Nanobody variants against a DUF2325 domain-containing protein

Target, a DUF2325 domain-containing protein: MSVVIIGGNDRMISEYKQICKEYQCKAKVFTQMPGNLKGQIGNPDLLVLFTSTVSHKMINSALKEASKKNLSIARCHSASSTALKSILSDHFIVS

Starting nanobody binder, numbered sequentially like the target: DVQLVESGGGLVQPGGSLRLSCAASESILRDYNVAWYRQGPGEQRELVAVIFRSGKTQYADSVKGRFTISRDNAKNMVYLLMSNLRPEDTAVYYCNRPGQGPWGQGTQVTVSS

Structure prediction before any mutation:
Amino acid sequence: MSVVIIGGNDRMISEYKQICKEYQCKAKVFTQMPGNLKGQIGNPDLLVLFTSTVSHKMINSALKEASKKNLSIARCHSASSTALKSILSDHFIVS
Amino acid sequence: DVQLVESGGGLVQPGGSLRLSCAASESILRDYNVAWYRQGPGEQRELVAVIFRSGKTQYADSVKGRFTISRDNAKNMVYLLMSNLRPEDTAVYYCNRPGQGPWGQGTQVTVSS
């Protein structure tokens, strides 16, 4: 299973990846908007958007790309480990 | 938001089978991840099975090998085929898009001799 995370804290990238691994997911984490959003997002099983750490322009761009590809997207203001676990528990089975 | 409607529950004997159905009134289900959850008496709702838009599936350990989630794009339906049912499978079953609300009414499955 695959997850793309946009936003969050640079210092938490390893923790985000470890949390996703507990849900049998490989994660790509972009704490800032990638230059090639379309190519970098791909077709993940879930797109997570941490809105507190990204601009409105980045939010709108991510939402637009998700809509074009019919991606599952979860938006959350908080970028904490607890917030990520809550999102993933609704979407994936814990290993 | 998309409203999903569950059906197909009933009373069945241990070892029996049921097929639950999940229908959308206004949206094409093939574009979404769809999951089945269940809530037994006095218990918290638990994720049982997921079918991802990609066609990949996941199952809780308690139902693996006995339950099958599937999608019929021609009918715009998601199903949960439950086989070799046990009394502990007794619950209200809900389908939903993961992370979305609101919940439907659910469909009752009762496994009793």
């Amino acid at each position: 299973m695959s997850v793309v995370i946009i936003g969050g804290n640079d210092r938490m990238i390893s923790e985000y990846k470890q949390i996703c691994k507990e849900y049998q997911c490989k994660a790509k984490v972009f704490t800032q908007m990638p230059g090639n959003l379309k190519g970098q997002i791909g077709n993940p099983d879930l797109l997570v958007l941490f809105t507190s750490t990204v601009s409105h322009k980045m939010i709108n761009s991510a939402l637009k790309e998700a809509s074009k590809k019919n991606l599952s997207i979860a938006r959350c203001h908080s970028a904490s480990s607890t917030a990520l676990k809550s999102i993933l528990s609704d979407h994936f089975i814990v290993s | 938001d998309v409203q999903l409607v569950e059906s197909g529950g009933g009373l069945v004997q241990p070892g029996g089978s049921l097929r639950l159905s999940c229908a959308a009134s206004e949206s094409i289900l093939r574009d979404y991840n769809v999951a089945w959850y269940r809530q037994g008496p006095g218990e918290q709702r638990e994720l049982v099975a997921v079918i991802f838009r990609s066609g990949k599936t996941q199952y809780a350990d308690s139902v693996k090998g006995r339950f099958t989630i599937s999608r019929d794009n021609a009918k715009n339906m998601v199903y949960l085929l439950m086989s070799n049912l046990r009394p502990e499978d007794t619950a209200v079953y809900y389908c939903n898009r993961p992370g979305q609300g609101p919940w439907g009414q659910g469909t009752q499955v009762t496994v009793s001799s």

Every structure here, and every gain, loss or lack of change in binding, is computed rather than measured.

What do Y59K and Q100E do to the starting binder?

Prediction: Computed binding goes up, and this variant becomes the running best. Binder position 59 only grazes target Ile93 before and after, and position 100 has no lasting contact, so neither explains the gain directly. Elsewhere, binder Asp31 gains a hydrogen bond to target Asn70, and binder Gln58 meets target Met1.

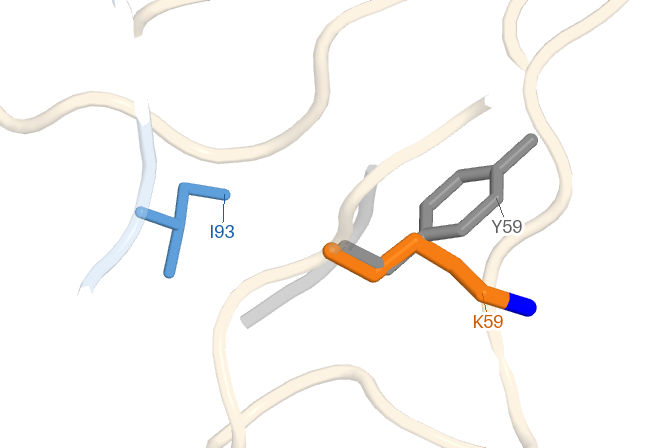
Y59K near target Ile93, with the old side chain gray, the new one orange and target residues blue. In every panel, a dashed line is a polar contact in that particular model; some don't hold up in repeat predictions, and the text doesn't count them.

How does the running best respond to F52Y and S54P in CDR2?

Prediction: Computed binding goes down sharply. Binder Phe52 lies against target Met1, Asp45 and Phe92; tyrosine bonds to the target's His91 backbone but leaves Asp45. Proline, which restricts the loop, loses the serine's faint contact with Asp45. Either replacement could be responsible, and neither is kept.

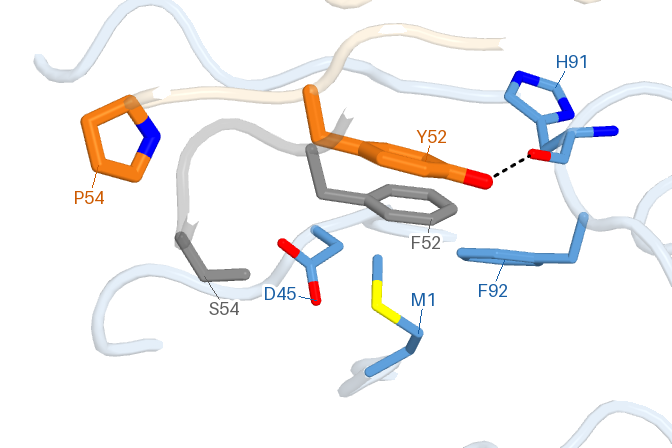
F52Y and S54P with target Met1, Asp45, His91 and Phe92.

What happens with F52D and G99P?

Prediction: The pair is predicted to destabilize the complex and is dropped. Binder Asp52 loses target Phe92 and brings a negative charge close to target Asp45, probably causing repulsion. Pro99 in CDR3 rests on target His91, which glycine only brushes, but evidently does not compensate.

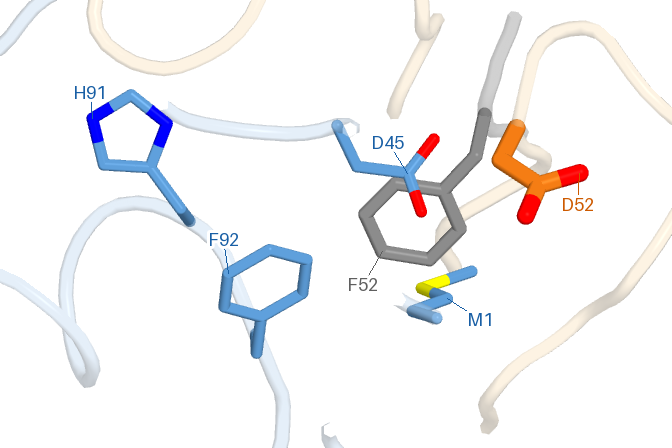
F52D with target Met1, Asp45, His91 and Phe92.

What is the effect of F52I with P98S?

Prediction: Computed binding goes down by a large margin, so the running best stands. Binder Ile52 keeps all three of phenylalanine's target partners. Ser98 in CDR3 retains contact with target His91 and adds a hydrogen bond through its own backbone. These contacts do not explain the loss.

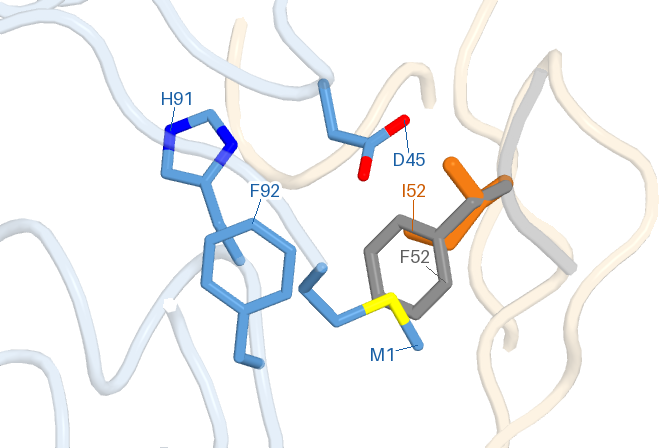
F52I with target Met1, Asp45, His91 and Phe92.

How do D31N in CDR1 and F52H fare?

Prediction: They are predicted to destabilize the complex and are set aside. Binder His52 still lies against target Met1, Asp45 and Phe92. Binder Asn31, however, loses aspartate's hydrogen bond and close contact with target Asn70, which may contribute in this setting.

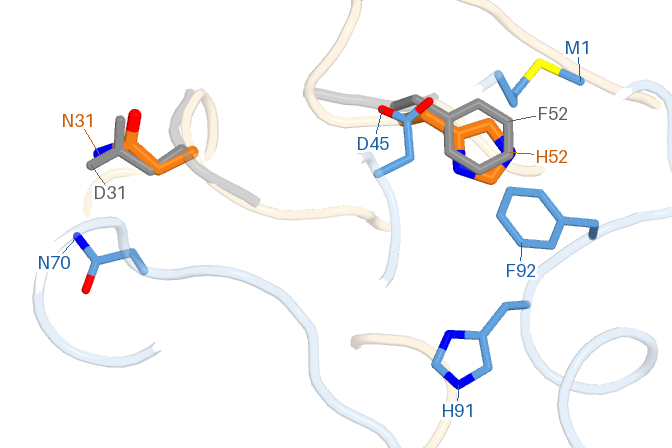
F52H and D31N with target Met1, Asp45, Asn70, His91 and Phe92.

What follows from N33M in CDR1 and R53D in CDR2?

Prediction: Computed binding goes down steeply, with no reliable placement of the binder, and the variant is discarded. In the running best, Asn33 and Arg53 hydrogen-bond to the backbones of target Asp45 and Lys69, respectively. Methionine lacks asparagine's polar amide, and aspartate reverses arginine's charge, so both bonds are plausibly lost.

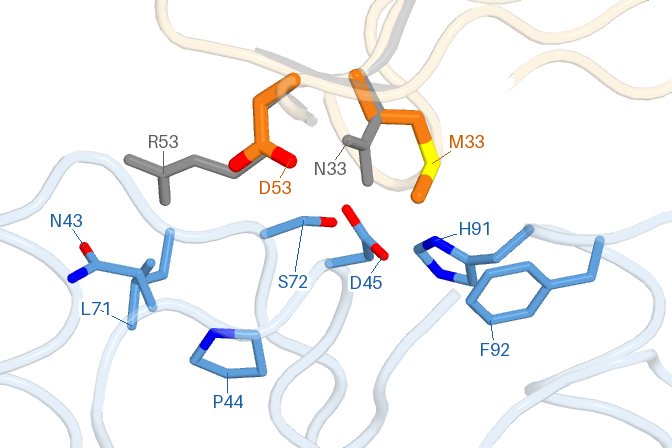
R53D and N33M laid onto the earlier design's pose, near target Asp45, Leu71 and Ser72.

What does G99V do on its own?

Prediction: It is predicted to stabilize the complex and joins the running best. Binder Gly99 hardly reaches target Asp90 and His91, whereas valine sits against both. Its branched side chain probably fills empty space and may steady CDR3. Binder Asn33 also gains a hydrogen bond to target Ser72.

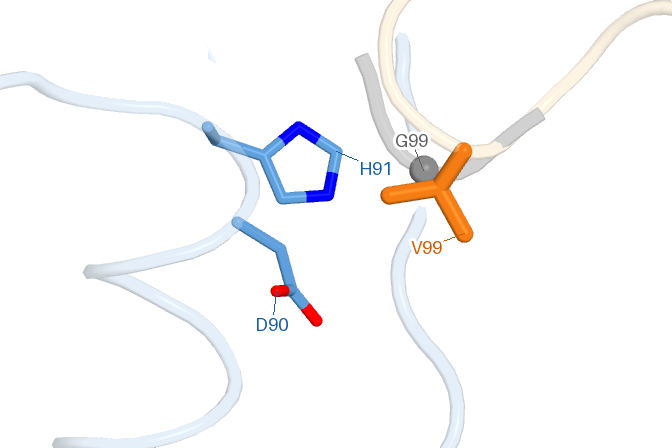
G99V with target Asp90 and His91.

What comes of combining N33Y and P98Q?

Prediction: Computed binding goes up, and both replacements are carried forward. Binder Asn33 bonds to target Asp45 and Ser72; the longer tyrosine instead lies against target His91 and bonds to its backbone. Binder position 98 trades contact with His91 for a hydrogen bond to the backbone of target Ile73, in a strand. Binder framework Leu47 gains target His91 and Phe92, while binder Asp31 leaves target Asn70. Credit cannot be divided between the replacements.

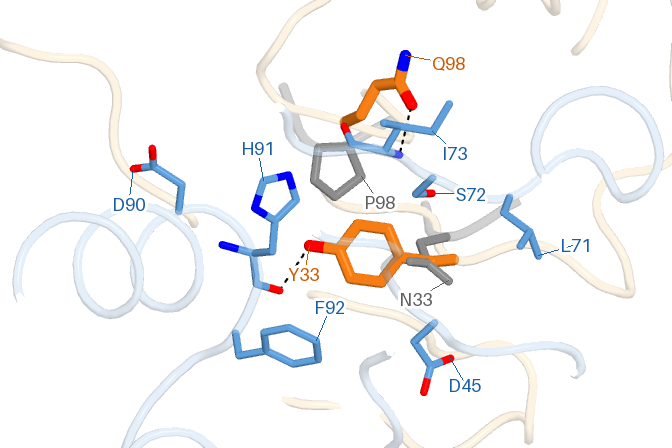
N33Y and P98Q with target Asp45, Ser72, Ile73, His91 and Phe92.

Where do Y33S and E100D lead?

Prediction: They are predicted to destabilize the complex greatly and are not kept. Binder Ser33 loses tyrosine's hold on target His91, and the binder shifts. Binder Glu100 now contacts target Ala74 and Arg75, with a backbone hydrogen bond and a salt bridge to the latter; the shorter aspartate keeps only the salt bridge. Lost reach at either position may matter.

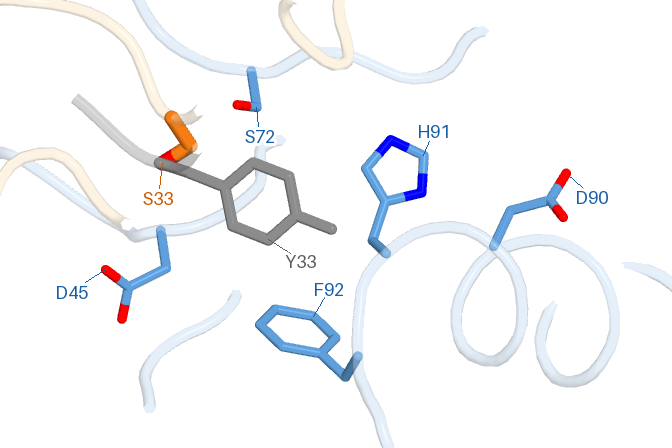
Y33S with target Asp45, Ser72, Asp90, His91 and Phe92.

What happens when Y32F and Y33F remove two hydroxyl groups from CDR1?

Prediction: Computed binding goes down markedly, leaving the running best unchanged. Both binder rings still touch the target, but position 32 loses its hydrogen bond to target Asn70, and position 33 its bond to the target's His91 backbone. Ring contact alone appears insufficient at one or both positions.

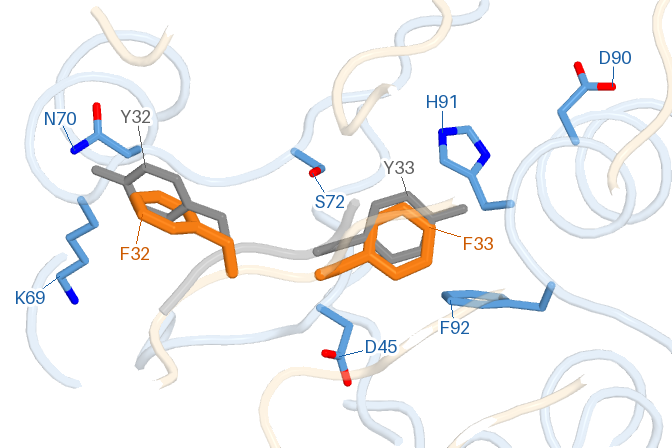
Y33F and Y32F with target Asp45, Asn70, His91 and Phe92.

How does D31N fare alongside F52N?

Prediction: This variant is predicted to stabilize the complex and becomes the running best. Binder position 31 now has no lasting contact with either side chain. Binder Asn52 stays against target Met1 and Asp45 and hydrogen-bonds to Asp45, an acid that suits a neutral amide donor. It gives up target Phe92, which binder Tyr33 picks up, and binder Gln58 gains a bond to the target's Tyr23 backbone. Position 52 is the likelier contributor, though it is not tested alone.

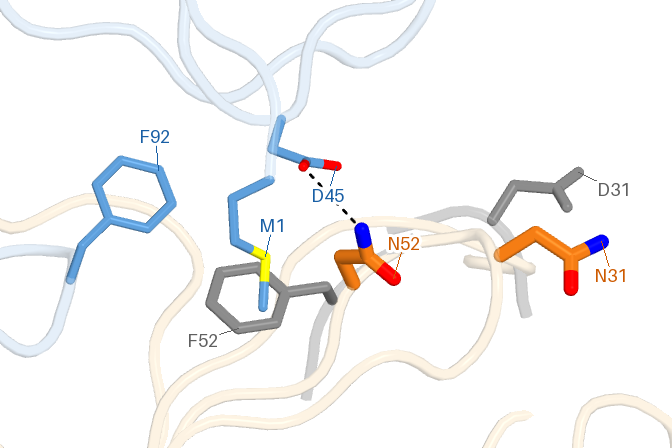
F52N and D31N with target Met1, Asp45 and Phe92.

What do Y32K and Y33S do together?

Prediction: Computed binding goes down, and both are dropped. Binder Tyr32 by now has no persistent contact, and lysine adds hydrogen bonds to the backbones of target Asn70 and Leu71. Binder Ser33, however, only skims target Asp45 and abandons His91 and Phe92, probably outweighing those additions.

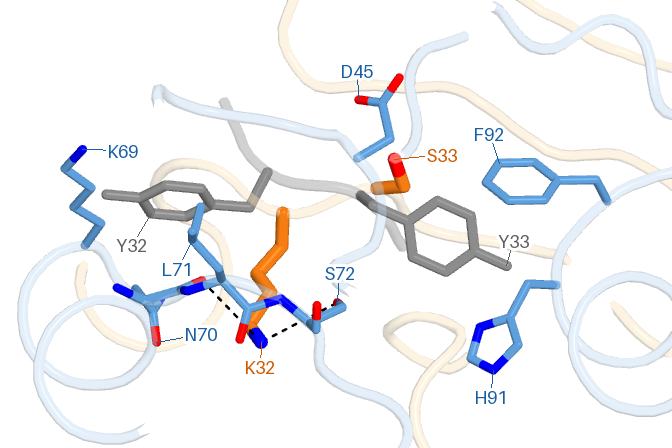
Y33S and Y32K with target Asp45, Asn70, Leu71, His91 and Phe92.

What is the result of K56V in CDR2 with E100K?

Prediction: Computed binding stays about level, and the running best is retained. Binder Val56 settles against target Met1, which lysine only grazes. Binder Lys100 loses all of glutamate's contacts with target Arg75, as might be expected between like charges. Either the effects offset each other or the salt bridge contributes little.

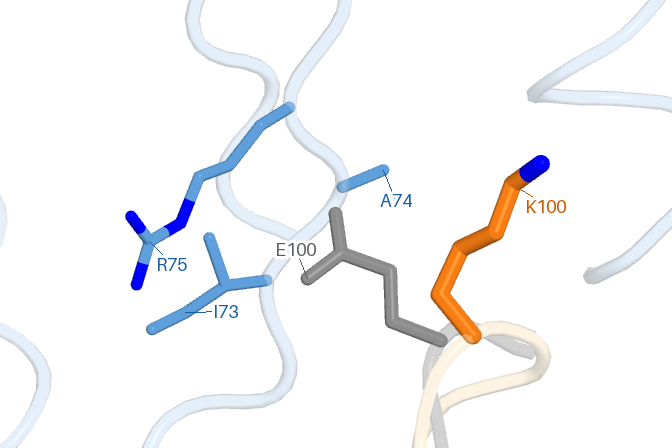
E100K with target Ile73, Ala74 and Arg75.

How does the binder take Q58L in CDR2 and V99L?

Prediction: The pair is predicted to destabilize the complex severely, leaving no dependable pose, and is discarded. Binder Gln58 touches target Met1, Phe92 and Ile93 and bonds to the backbones of Tyr23 and Ile93; leucine's side chain cannot hydrogen-bond. At binder position 99, leucine may also fit less well than valine against target Asp90 and His91.

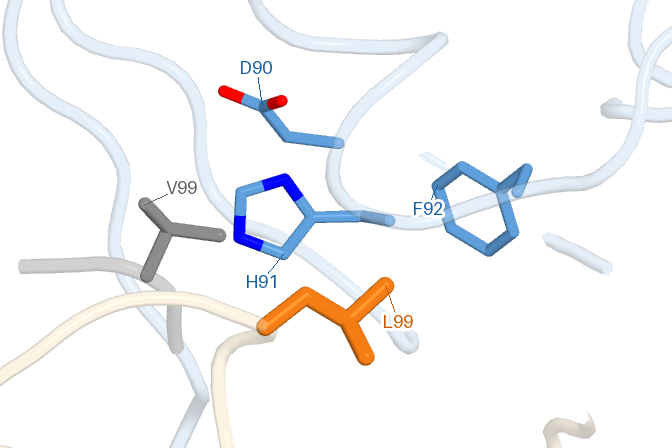
V99L laid onto the earlier design's pose, with target Asp90, His91 and Phe92.

What about Y32K with N52S?

Prediction: Computed binding is essentially unchanged, and neither is adopted. Binder Lys32 gains a hydrogen bond to the target's Lys69 backbone, while Ser52 keeps target Met1 but loses Asp45, a possible trade. Because Y32K is tolerated here, Y33S looks the likelier cause of their earlier joint loss.

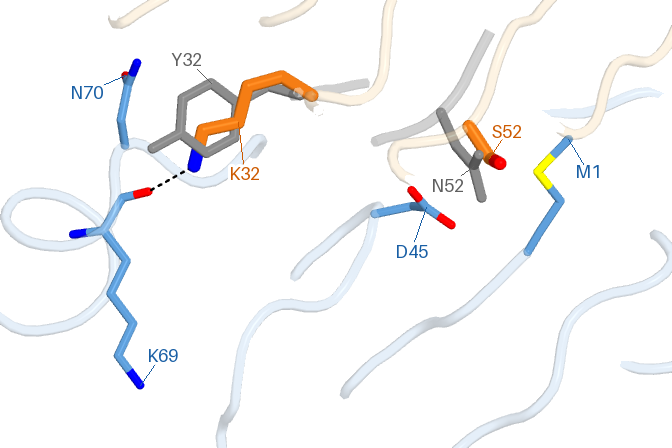
N52S and Y32K with target Met1, Asp45, Lys69 and Asn70.

What do V99S and E100I do in CDR3?

Prediction: Computed binding goes down a long way, and the running best stays. Binder Ser99 loses valine's contact and backbone bond with target His91 and scarcely reaches Asp90. Binder Ile100 moves from target Arg75 to Ser72 and His91. Binder Arg97 and Gln98 also lose bonds to target Ser72 and Ile73, suggesting that the loop sits less well overall.

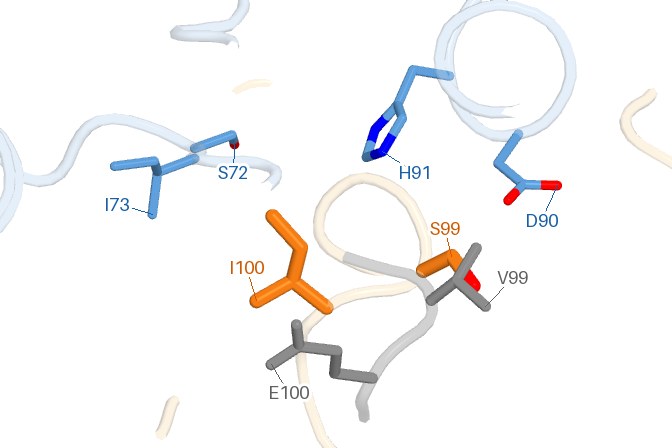
E100I and V99S, with the old binder laid onto the new pose, near target Ser72, Ile73, Asp90 and His91.

How do Y33Q and Q58N affect the complex?

Prediction: They are predicted to destabilize it strongly and are left behind. Binder Gln33 makes only glancing contacts where tyrosine sits firmly. Binder Asn58, one carbon shorter than glutamine, keeps contact with target Ile93 but loses Met1, Phe92 and both hydrogen bonds to the target backbone. An amide seems insufficient without the right shape and length.

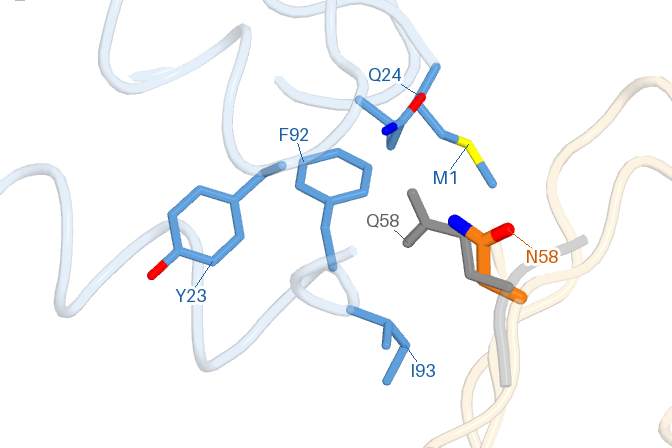
Q58N with target Met1, Tyr23, Gln24, Phe92 and Ile93.

What happens with Y33E and E100S?

Prediction: Computed binding goes down drastically, no trustworthy pose emerges, and neither is kept. Binder Glu33 would put a negative charge where tyrosine touches target Asp45, and Ser100 cannot form a salt bridge with target Arg75. Since an earlier variant tolerates losing that bridge, position 33 is the stronger suspect.

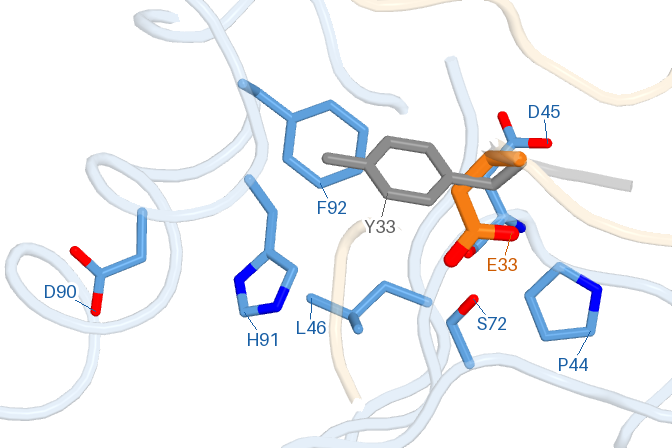
Y33E laid onto the earlier design's pose, with target Asp45, Asp90, His91 and Phe92.

The best design overall carries D31N, N33Y, F52N, Y59K, P98Q, G99V and Q100E. Its predicted binding is far better than the starting binder's, and its interface is modelled with confidence.

Final binder: DVQLVESGGGLVQPGGSLRLSCAASESILRNYYVAWYRQGPGEQRELVAVINRSGKTQKADSVKGRFTISRDNAKNMVYLLMSNLRPEDTAVYYCNRQVEGPWGQGTQVTVSS

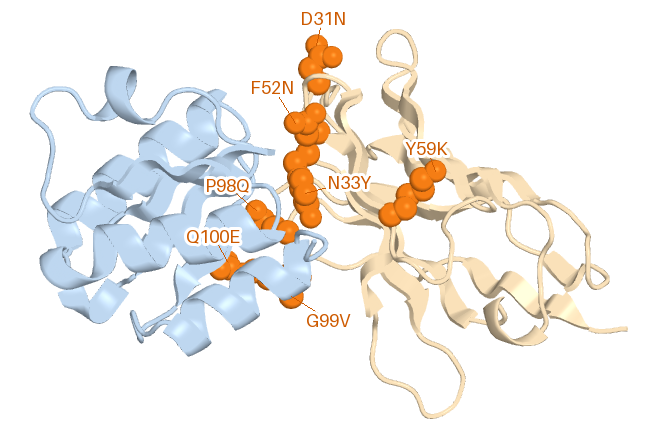
The whole final complex, with the target pale blue, the binder pale orange and side chains that differ from the start as orange spheres.

The predictions favor a binder that covers the target's Asp90 to Ile93 stretch and hydrogen-bonds to its backbone. Binder Tyr33 supplies both a ring and a hydroxyl there, and every variant replacing it fares worse, though always alongside another replacement. Compact Val99, the only gain shown in isolation, fits against target Asp90 and His91. Binder Gln58 offers an amide long enough to link target Tyr23 and Ile93, while framework Tyr37 bonds to the Asp90 backbone and Leu47 adds nonpolar contact.

Beside target Met1 and Asp45, the predictions favor neutral asparagine at binder position 52, with serine tolerated in one pairing. Binder Arg97 and Gln98 supply hydrogen bonds along target Asn70 to Ile73. Binder Glu100 complements target Arg75, although that salt bridge may be dispensable. The predictions argue against acidic side chains facing target Asp45, losing the ring or hydroxyl at binder position 33, shortening position 58 or making it nonpolar, and shrinking or enlarging Val99, with the caution that these lessons come from paired replacements.